Side-chain substitutions in a nanobody against a Bacteroides fragilis protein domain

The site posed a problem of mixed chemistry: a binder had to cover leucine and isoleucine side chains on short helices while accommodating the charged residues beside them and the polar backbone of an adjoining loop. The target was the DNA-directed RNA polymerase subunit alpha C-terminal domain-containing protein of Bacteroides fragilis, and the binder was a nanobody. All structures and binding outcomes were computed, and none was measured.

Target sequence: MTLEQADEDIPWLTVKLLSLNLLTELNLETRIKNCLRTLGIITVEDLLRYIKRGGGMRCLSGSRNFGAKSCKTLILELEKIGVMDSDGDSQLFKYIE

Starting nanobody: QVQLQESGGGLVQAGGSLRLSCAASGNTFSRLNMGWYRQAPGKERELVASILPRGITNYADSVKGRFTISRDNAKNTVYLQMNSLKPEDTAVYYCAASPAGNLAVFWGRPSDVDYWGQGTQVTVSS

Structure prediction before any mutation:
Amino acid sequence: MTLEQADEDIPWLTVKLLSLNLLTELNLETRIKNCLRTLGIITVEDLLRYIKRGGGMRCLSGSRNFGAKSCKTLILELEKIGVMDSDGDSQLFKYIE
Amino acid sequence: QVQLQESGGGLVQAGGSLRLSCAASGNTFSRLNMGWYRQAPGKERELVASILPRGITNYADSVKGRFTISRDNAKNTVYLQMNSLKPEDTAVYYCAASPAGNLAVFWGRPSDVDYWGQGTQVTVSS
Repeated sequence: MTLEQADEDIPWLTVKLLSLNLLTELNLETRIKNCLRTLGIITVEDLLRYIKRGGGMRCLSGSRNFGAKSCKTLILELEKIGVMDSDGDSQLFKYIE
Repeated sequence: QVQLQESGGGLVQAGGSLRLSCAASGNTFSRLNMGWYRQAPGKERELVASILPRGITNYADSVKGRFTISRDNAKNTVYLQMNSLKPEDTAVYYCAASPAGNLAVFWGRPSDVDYWGQGTQVTVSS
């Protein structure tokens, strides 16, 4: 990939960030963690892929125990680790298919 | 708005140590991606070290093992401990910050960084 010559560290650093385990890196209630596990969401990559395929963070609020407040909590925790802004956007999305 | 103020620069002999500090204004420090960049005369500004709010770090190859970035969210301050200094480390050192979700500071892309300090001079004499 030609971008790797100018930005070789970005793919490696991107893999590092996408591989972060949400269930250990975020301060989440057990209820929220269980919802994420049920959806097969373990890593940052899993979450961003789910969001991208579902048309936004709100796709998670279809769970009976995962409403708008839980989405806001999740966004806040992702902001605290540096990977997402307060609106639920991230530069990491451009590396998700 | 975020304002960044560096301190701790100066003149040091090769092999010596310095510790730089960067105080950030505002109540958003715990959600900032932070870093230190440097610019030697006639050169482009380059990443030295960067750190995400929860302590994930990135270092330039030229400083690995000699420099350590850290942050104290309670004091709204990021630090750069510089050990085993070389004349090649002589530069103006800049504190940098971007909001979470903008990873330019972490990746070392200075053109996309949101906030810069005024810089502090580090001079390493032989």

Numbering ran sequentially along each chain, without an antibody scheme. In the starting model, binder CDR1 met target E79 and G82, and CDR2 lay against K16, L17, L20 and K80 to G82. CDR3 reached from target L13 and L17 across to Q91, L92 and Y95. Each step modified the current lead, initially this design.

Step 1 combined I to T at position 56 with L to I at position 103, and in silico the pair sharply lowered affinity. Binder I56 in CDR2 had rested on target K16, L17 and L20. L103 in CDR3 had contacted target L17 and L92, with its backbone hydrogen-bonded to Q91. The variant could not be placed reliably. Both substitutions disturbed hydrophobic contacts, and this step could not apportion the loss.

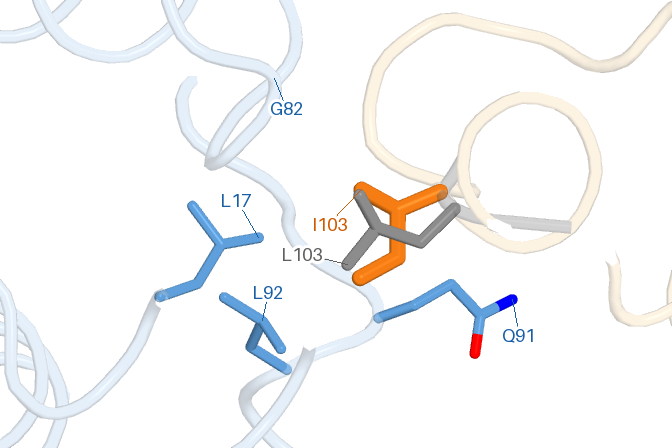
L to I at position 103 near target L17, G82, Q91 and L92, with the old side chain gray, the new one orange and target residues blue. Each close-up shows one of several predicted models, with close polar atoms joined by dashes; a bond that most other predictions lack is treated as absent in the text.

Step 2, P to T at position 110, was an improvement in predicted binding and became the current lead. Neither residue at this CDR3 position touched the target consistently, and binder N33 lost its packing against target G82. The contacts did not explain the gain, although removing proline may have let the loop settle differently.

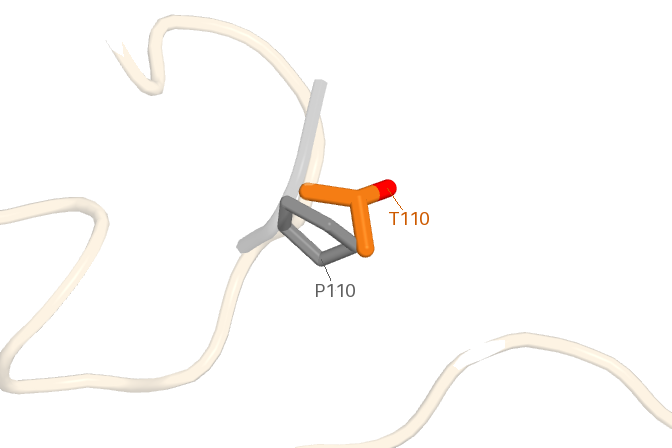
P to T at position 110, with no target residue close enough to draw.

Step 3 examined L to F at position 103, which impaired modelled binding. The ring kept the contacts with target L17 and L92 and added V83, and the backbone bond to Q91 survived. However, binder N33 lost its hydrogen bond to target G82, and binder W107 lost contact with Q91. The bulkier residue apparently fitted at its neighbors' expense.

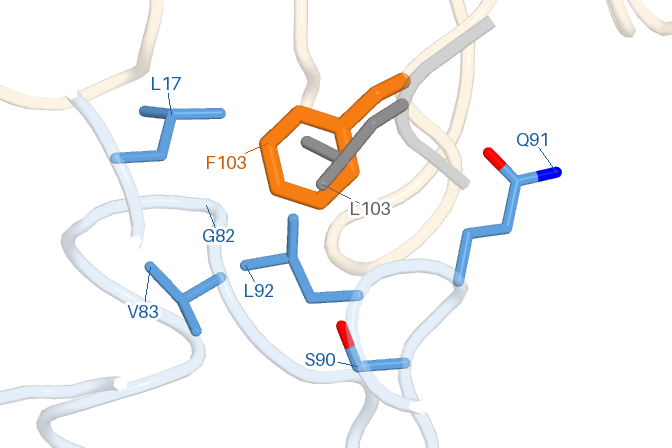
L to F at position 103 among target L17, V83, Q91 and L92.

In step 4, the variant with N to S at position 33 had much lower predicted affinity than the current lead. Binder N33 in CDR1 had hydrogen-bonded to the backbone of target G82, and no dependable complex emerged with serine. The shorter side chain may have been unable to reach that partner.

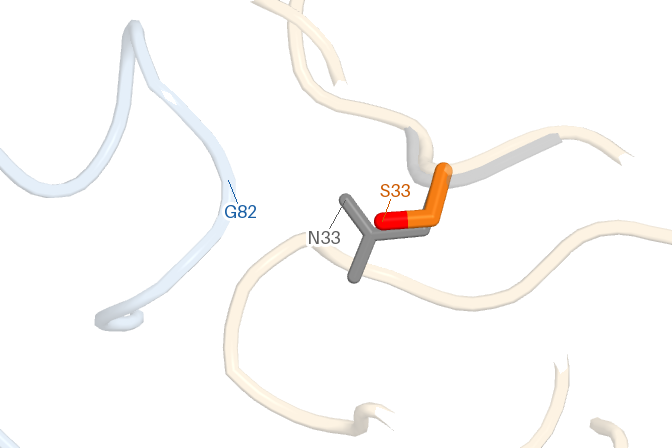
N to S at position 33 beside target G82, with the variant laid onto the earlier design's pose.

Carrying A to G at position 104 and R to G at position 109, the binder of step 5 was severely impaired in computed binding. A104 had only grazed target Q91, and R109 had sat near the like charge of target K94. Removing that charge might have seemed helpful, yet the binding mode became uncertain. Two glycines may have made CDR3 too flexible, but neither was tested alone.

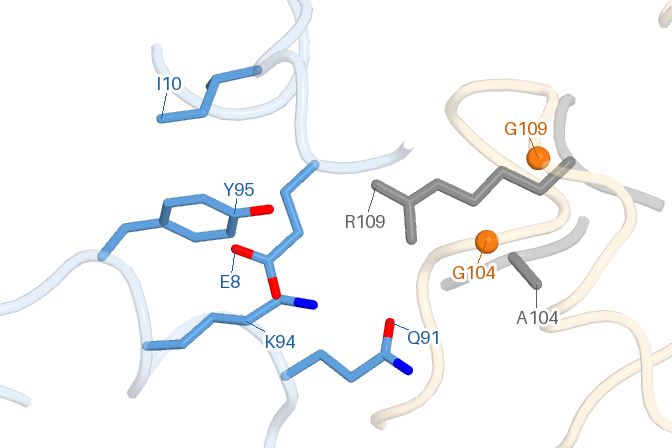
R to G at position 109 and A to G at position 104 near target I10, Q91, K94 and Y95.

Introducing W to Y at position 107 in step 6 increased predicted affinity, and the variant became the current lead. In CDR3, the tryptophan had lain against target L13, Q91, L92 and Y95. Tyrosine kept L13, reached I10 and hydrogen-bonded to T14, while binder D112 gained a hydrogen bond to target Q91. A smaller ring with a hydroxyl appeared to suit this partly polar helix face, and may have freed access to Q91.

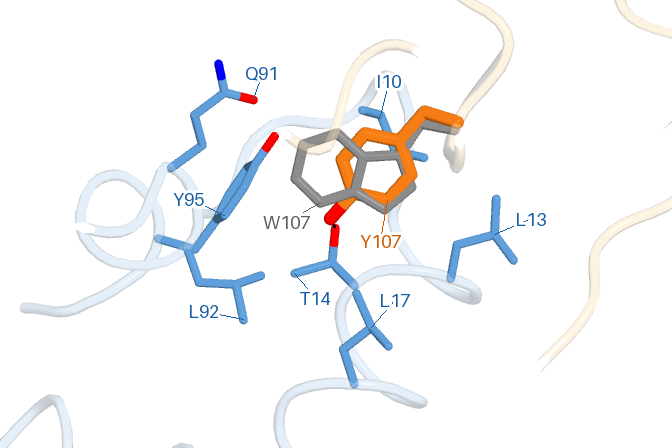
W to Y at position 107 among target I10, L13, T14, Q91, L92 and Y95.

In step 7, R to K at position 31 greatly lowered affinity in silico. Binder R31 in CDR1 had packed against target E79 and formed a salt bridge with it. The lysine variant adopted a different pose, touching target D85 and pairing with D87. Positive charge alone thus did not preserve the arrangement, perhaps because lysine lacks arginine's broad hydrogen-bonding head.

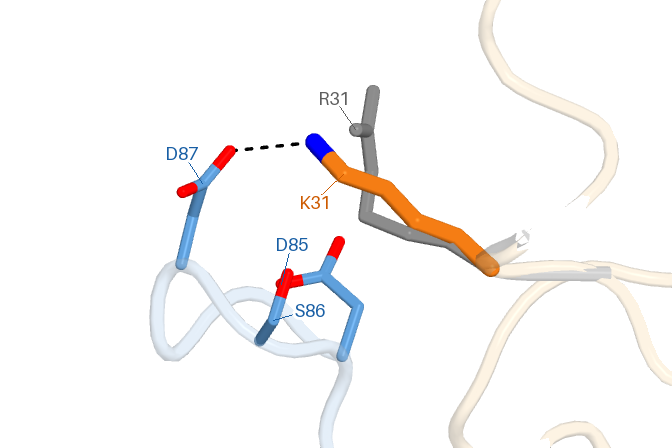
R to K at position 31 near target D85, S86 and D87, with the old binder laid onto the new pose.

Step 8 paired R to K at position 31 with S to A at position 111 and, in terms of predicted binding, fell far behind the current lead. The pose shifted again, with binder K31 at target D85 and D87 instead of E79. Position 111 in CDR3 made no lasting contact as either residue, and alanine did not rescue the lysine variant.

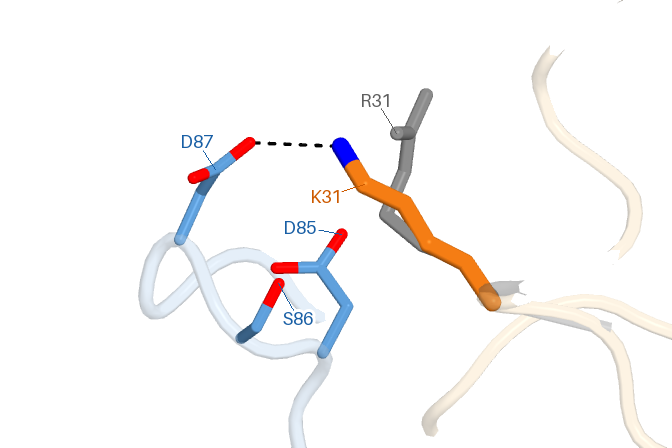
R to K at position 31 in the double variant, near target D85, S86 and D87, with the old binder laid onto the new pose.

Step 9 examined A to P at position 100, which strongly impaired modelled binding. This CDR3 residue lay against target E79 and G82 both before and after. Proline restricts the backbone and removes an amide hydrogen, but the contacts offered no explanation for the loss.

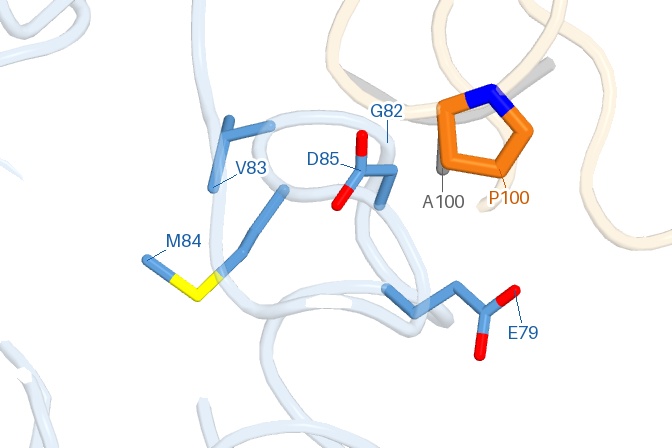
A to P at position 100 beside target E79, G82 and V83.

In step 10, the variant with N to E at position 33 had far lower computed affinity. The asparagine had both touched target G82 and hydrogen-bonded to its backbone, whereas glutamate yielded no credible placement. Being longer, charged and unable to donate a hydrogen bond, glutamate was plausibly a poor partner for that backbone.

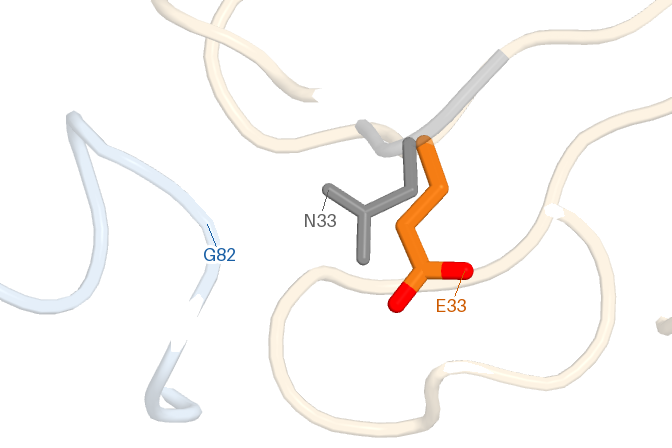
N to E at position 33 beside target G82.

Carrying R to I at position 54 and A to P at position 100, the binder of step 11 was improved in predicted binding and became the current lead. Binder R54 in CDR2 had hydrogen-bonded to the backbone of target E25 and leaned on K80 and I81. Isoleucine packed against E25 and I81, while P100 stayed on E79 and G82. Binder L52 gained contact with target L17, and binder P53 lost K80.

This variant differed from that of step 9 only at position 54, so isoleucine accounted for the reversal, possibly by seating CDR2 better on the hydrophobic surface and removing a positive charge near target K80. Whether proline helped alongside it remained unknown, since isoleucine was not tested alone.

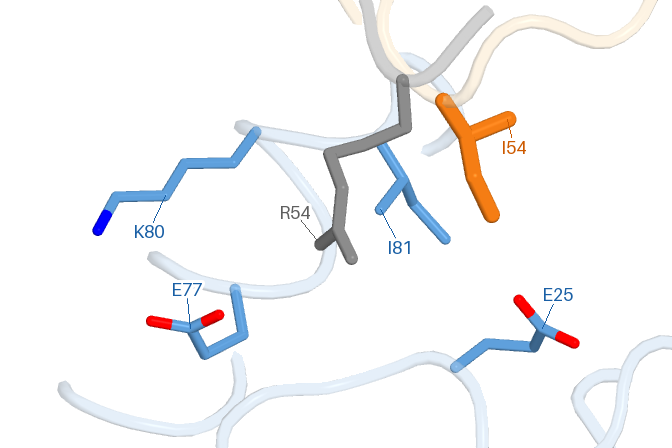
R to I at position 54 among target E25, K80 and I81.

Introducing L to T at position 103 in step 12 markedly decreased predicted affinity. Leucine had bridged target L17 and L92 with its backbone bonded to Q91, and threonine left the complex poorly defined. A short, polar side chain probably could not fill that hydrophobic space.

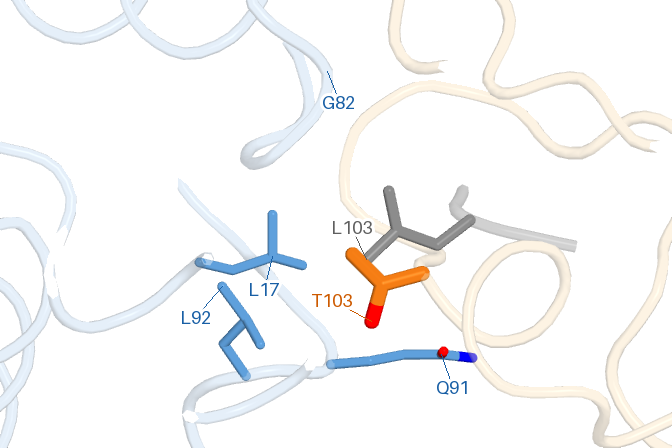
L to T at position 103 near target L17, G82, Q91 and L92.

In step 13, L to I at position 103 on its own substantially lowered affinity in silico. Isoleucine retained the contacts with target L17, L92 and Q91. The backbone of binder A104 gained a hydrogen bond to Q91, while binder D112 lost its own. Branching next to the backbone, a feature shared with threonine, may have distorted the loop. Together with the phenylalanine result, this suggested that leucine's shape mattered as well as its hydrophobicity.

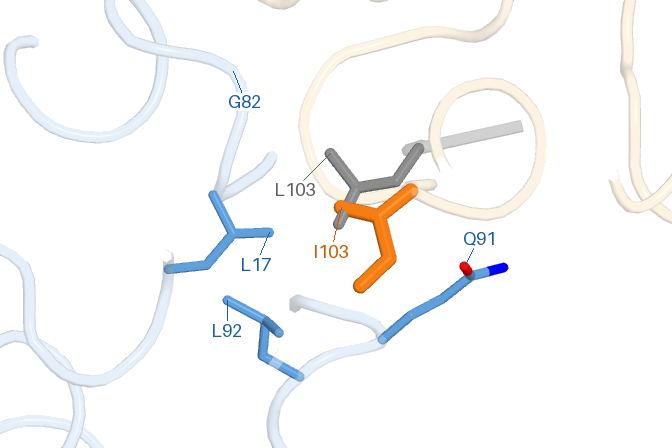
L to I at position 103 among target L17, G82, Q91 and L92.

Step 14 combined N to M at position 33 with Y to F at position 107 and was a major setback in predicted binding. Methionine scarcely reached target G82 and made no hydrogen bond. Phenylalanine stayed on target L13 and T14 and added L17, but lacked the hydroxyl that had bonded to T14. Binder L103 gained packing on target Q91, and binder I54 lost E25. Added hydrophobic contact apparently did not replace the polar interactions, although the two effects could not be separated.

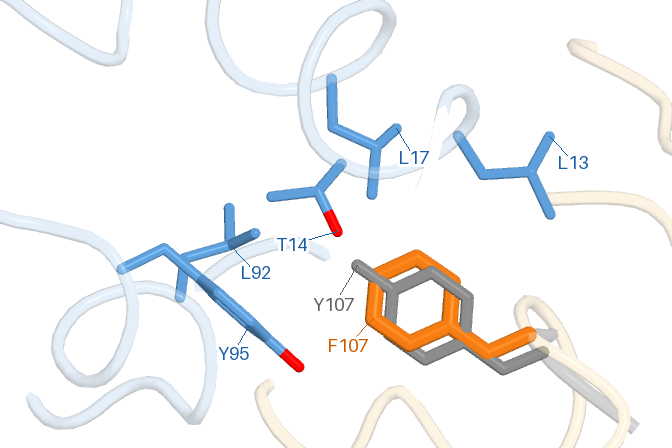
Y to F at position 107 among target L13, T14 and L17.

Step 15 examined Y to A at position 107 with D to N at position 112, which severely impaired modelled binding. Alanine touched only target I10, giving up L13 and the T14 hydrogen bond. In CDR3, N112 merely brushed target Q91, to which aspartate had hydrogen-bonded. Binder L103 again gained packing on Q91. Either substitution could have caused the decline.

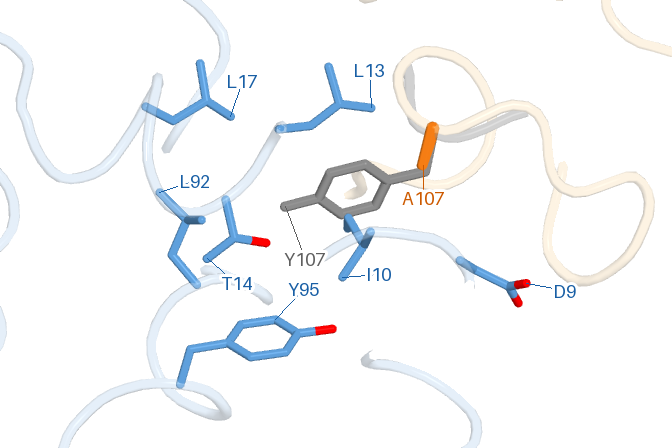
Y to A at position 107 near target I10, L13 and T14.

In step 16, the variant with R to N at position 31 and L to I at position 52 roughly matched the current lead in predicted affinity and was not carried forward. Binder R31 by then only skimmed target K80, and asparagine packed against it. In CDR2, L52 had rested on target L17, whereas isoleucine lightly touched L17 and I81. Small effects may have cancelled, but arginine at position 31 appeared dispensable in this background.

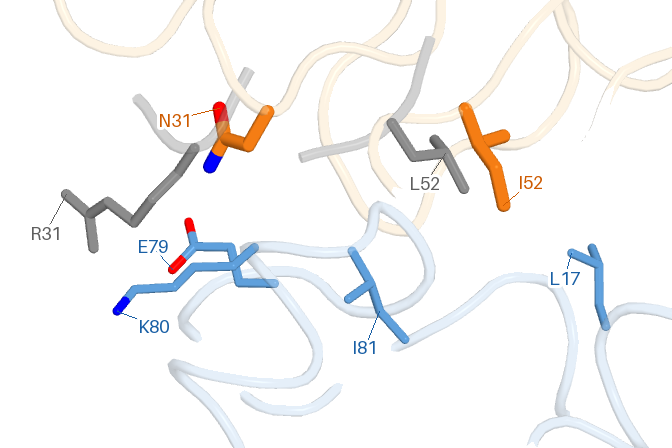
R to N at position 31 and L to I at position 52 near target L17, E79, K80 and I81.

The best design overall came from step 11 and carried R to I at position 54, A to P at position 100, W to Y at position 107 and P to T at position 110. Its interface was modelled with confidence, and its predicted binding was far better than that of the starting nanobody.

Final nanobody: QVQLQESGGGLVQAGGSLRLSCAASGNTFSRLNMGWYRQAPGKERELVASILPIGITNYADSVKGRFTISRDNAKNTVYLQMNSLKPEDTAVYYCAASPPGNLAVFYGRTSDVDYWGQGTQVTVSS

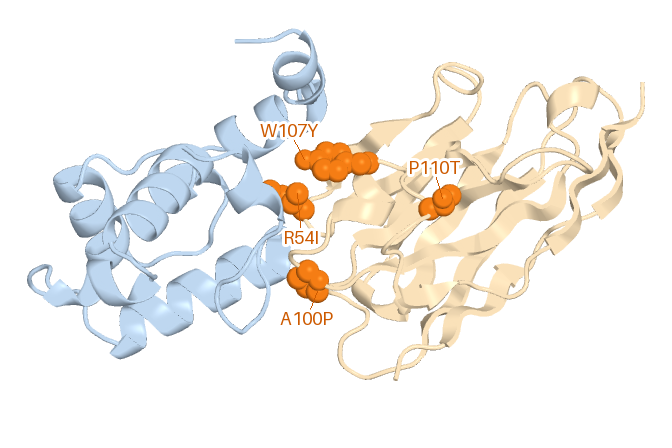
The final complex, with the target pale blue, the binder pale orange and the side chains at substituted positions 54, 100, 107 and 110 as orange spheres.

The predictions favored hydrophobic cover of the target's helices combined with well-placed hydrogen bonds. Binder position 103 called for leucine against target L17 and L92, and position 54 for isoleucine against I81, at least alongside P100. Binder L52, P53, I56 and F106 completed the cover of target L13, L17, L20 and I81, though their individual contributions were not isolated. Position 107 favored tyrosine, whose ring lay on target L13 and whose hydroxyl could bond to T14. Position 33 favored asparagine for the backbone of target G82, while binder G101, N102, the L103 backbone and D112 hydrogen-bonded to Q91. Threonine was preferred to proline at position 110 despite making no steady contact.

The models argued against aromatic or beta-branched replacements at position 103, serine or glutamate at position 33, lysine at position 31 while arginine paired with target E79, and proline at position 100 while R54 remained. They also disfavored the paired glycines in CDR3 and both combinations that removed the Y107 hydroxyl along with another hydrogen-bonding side chain.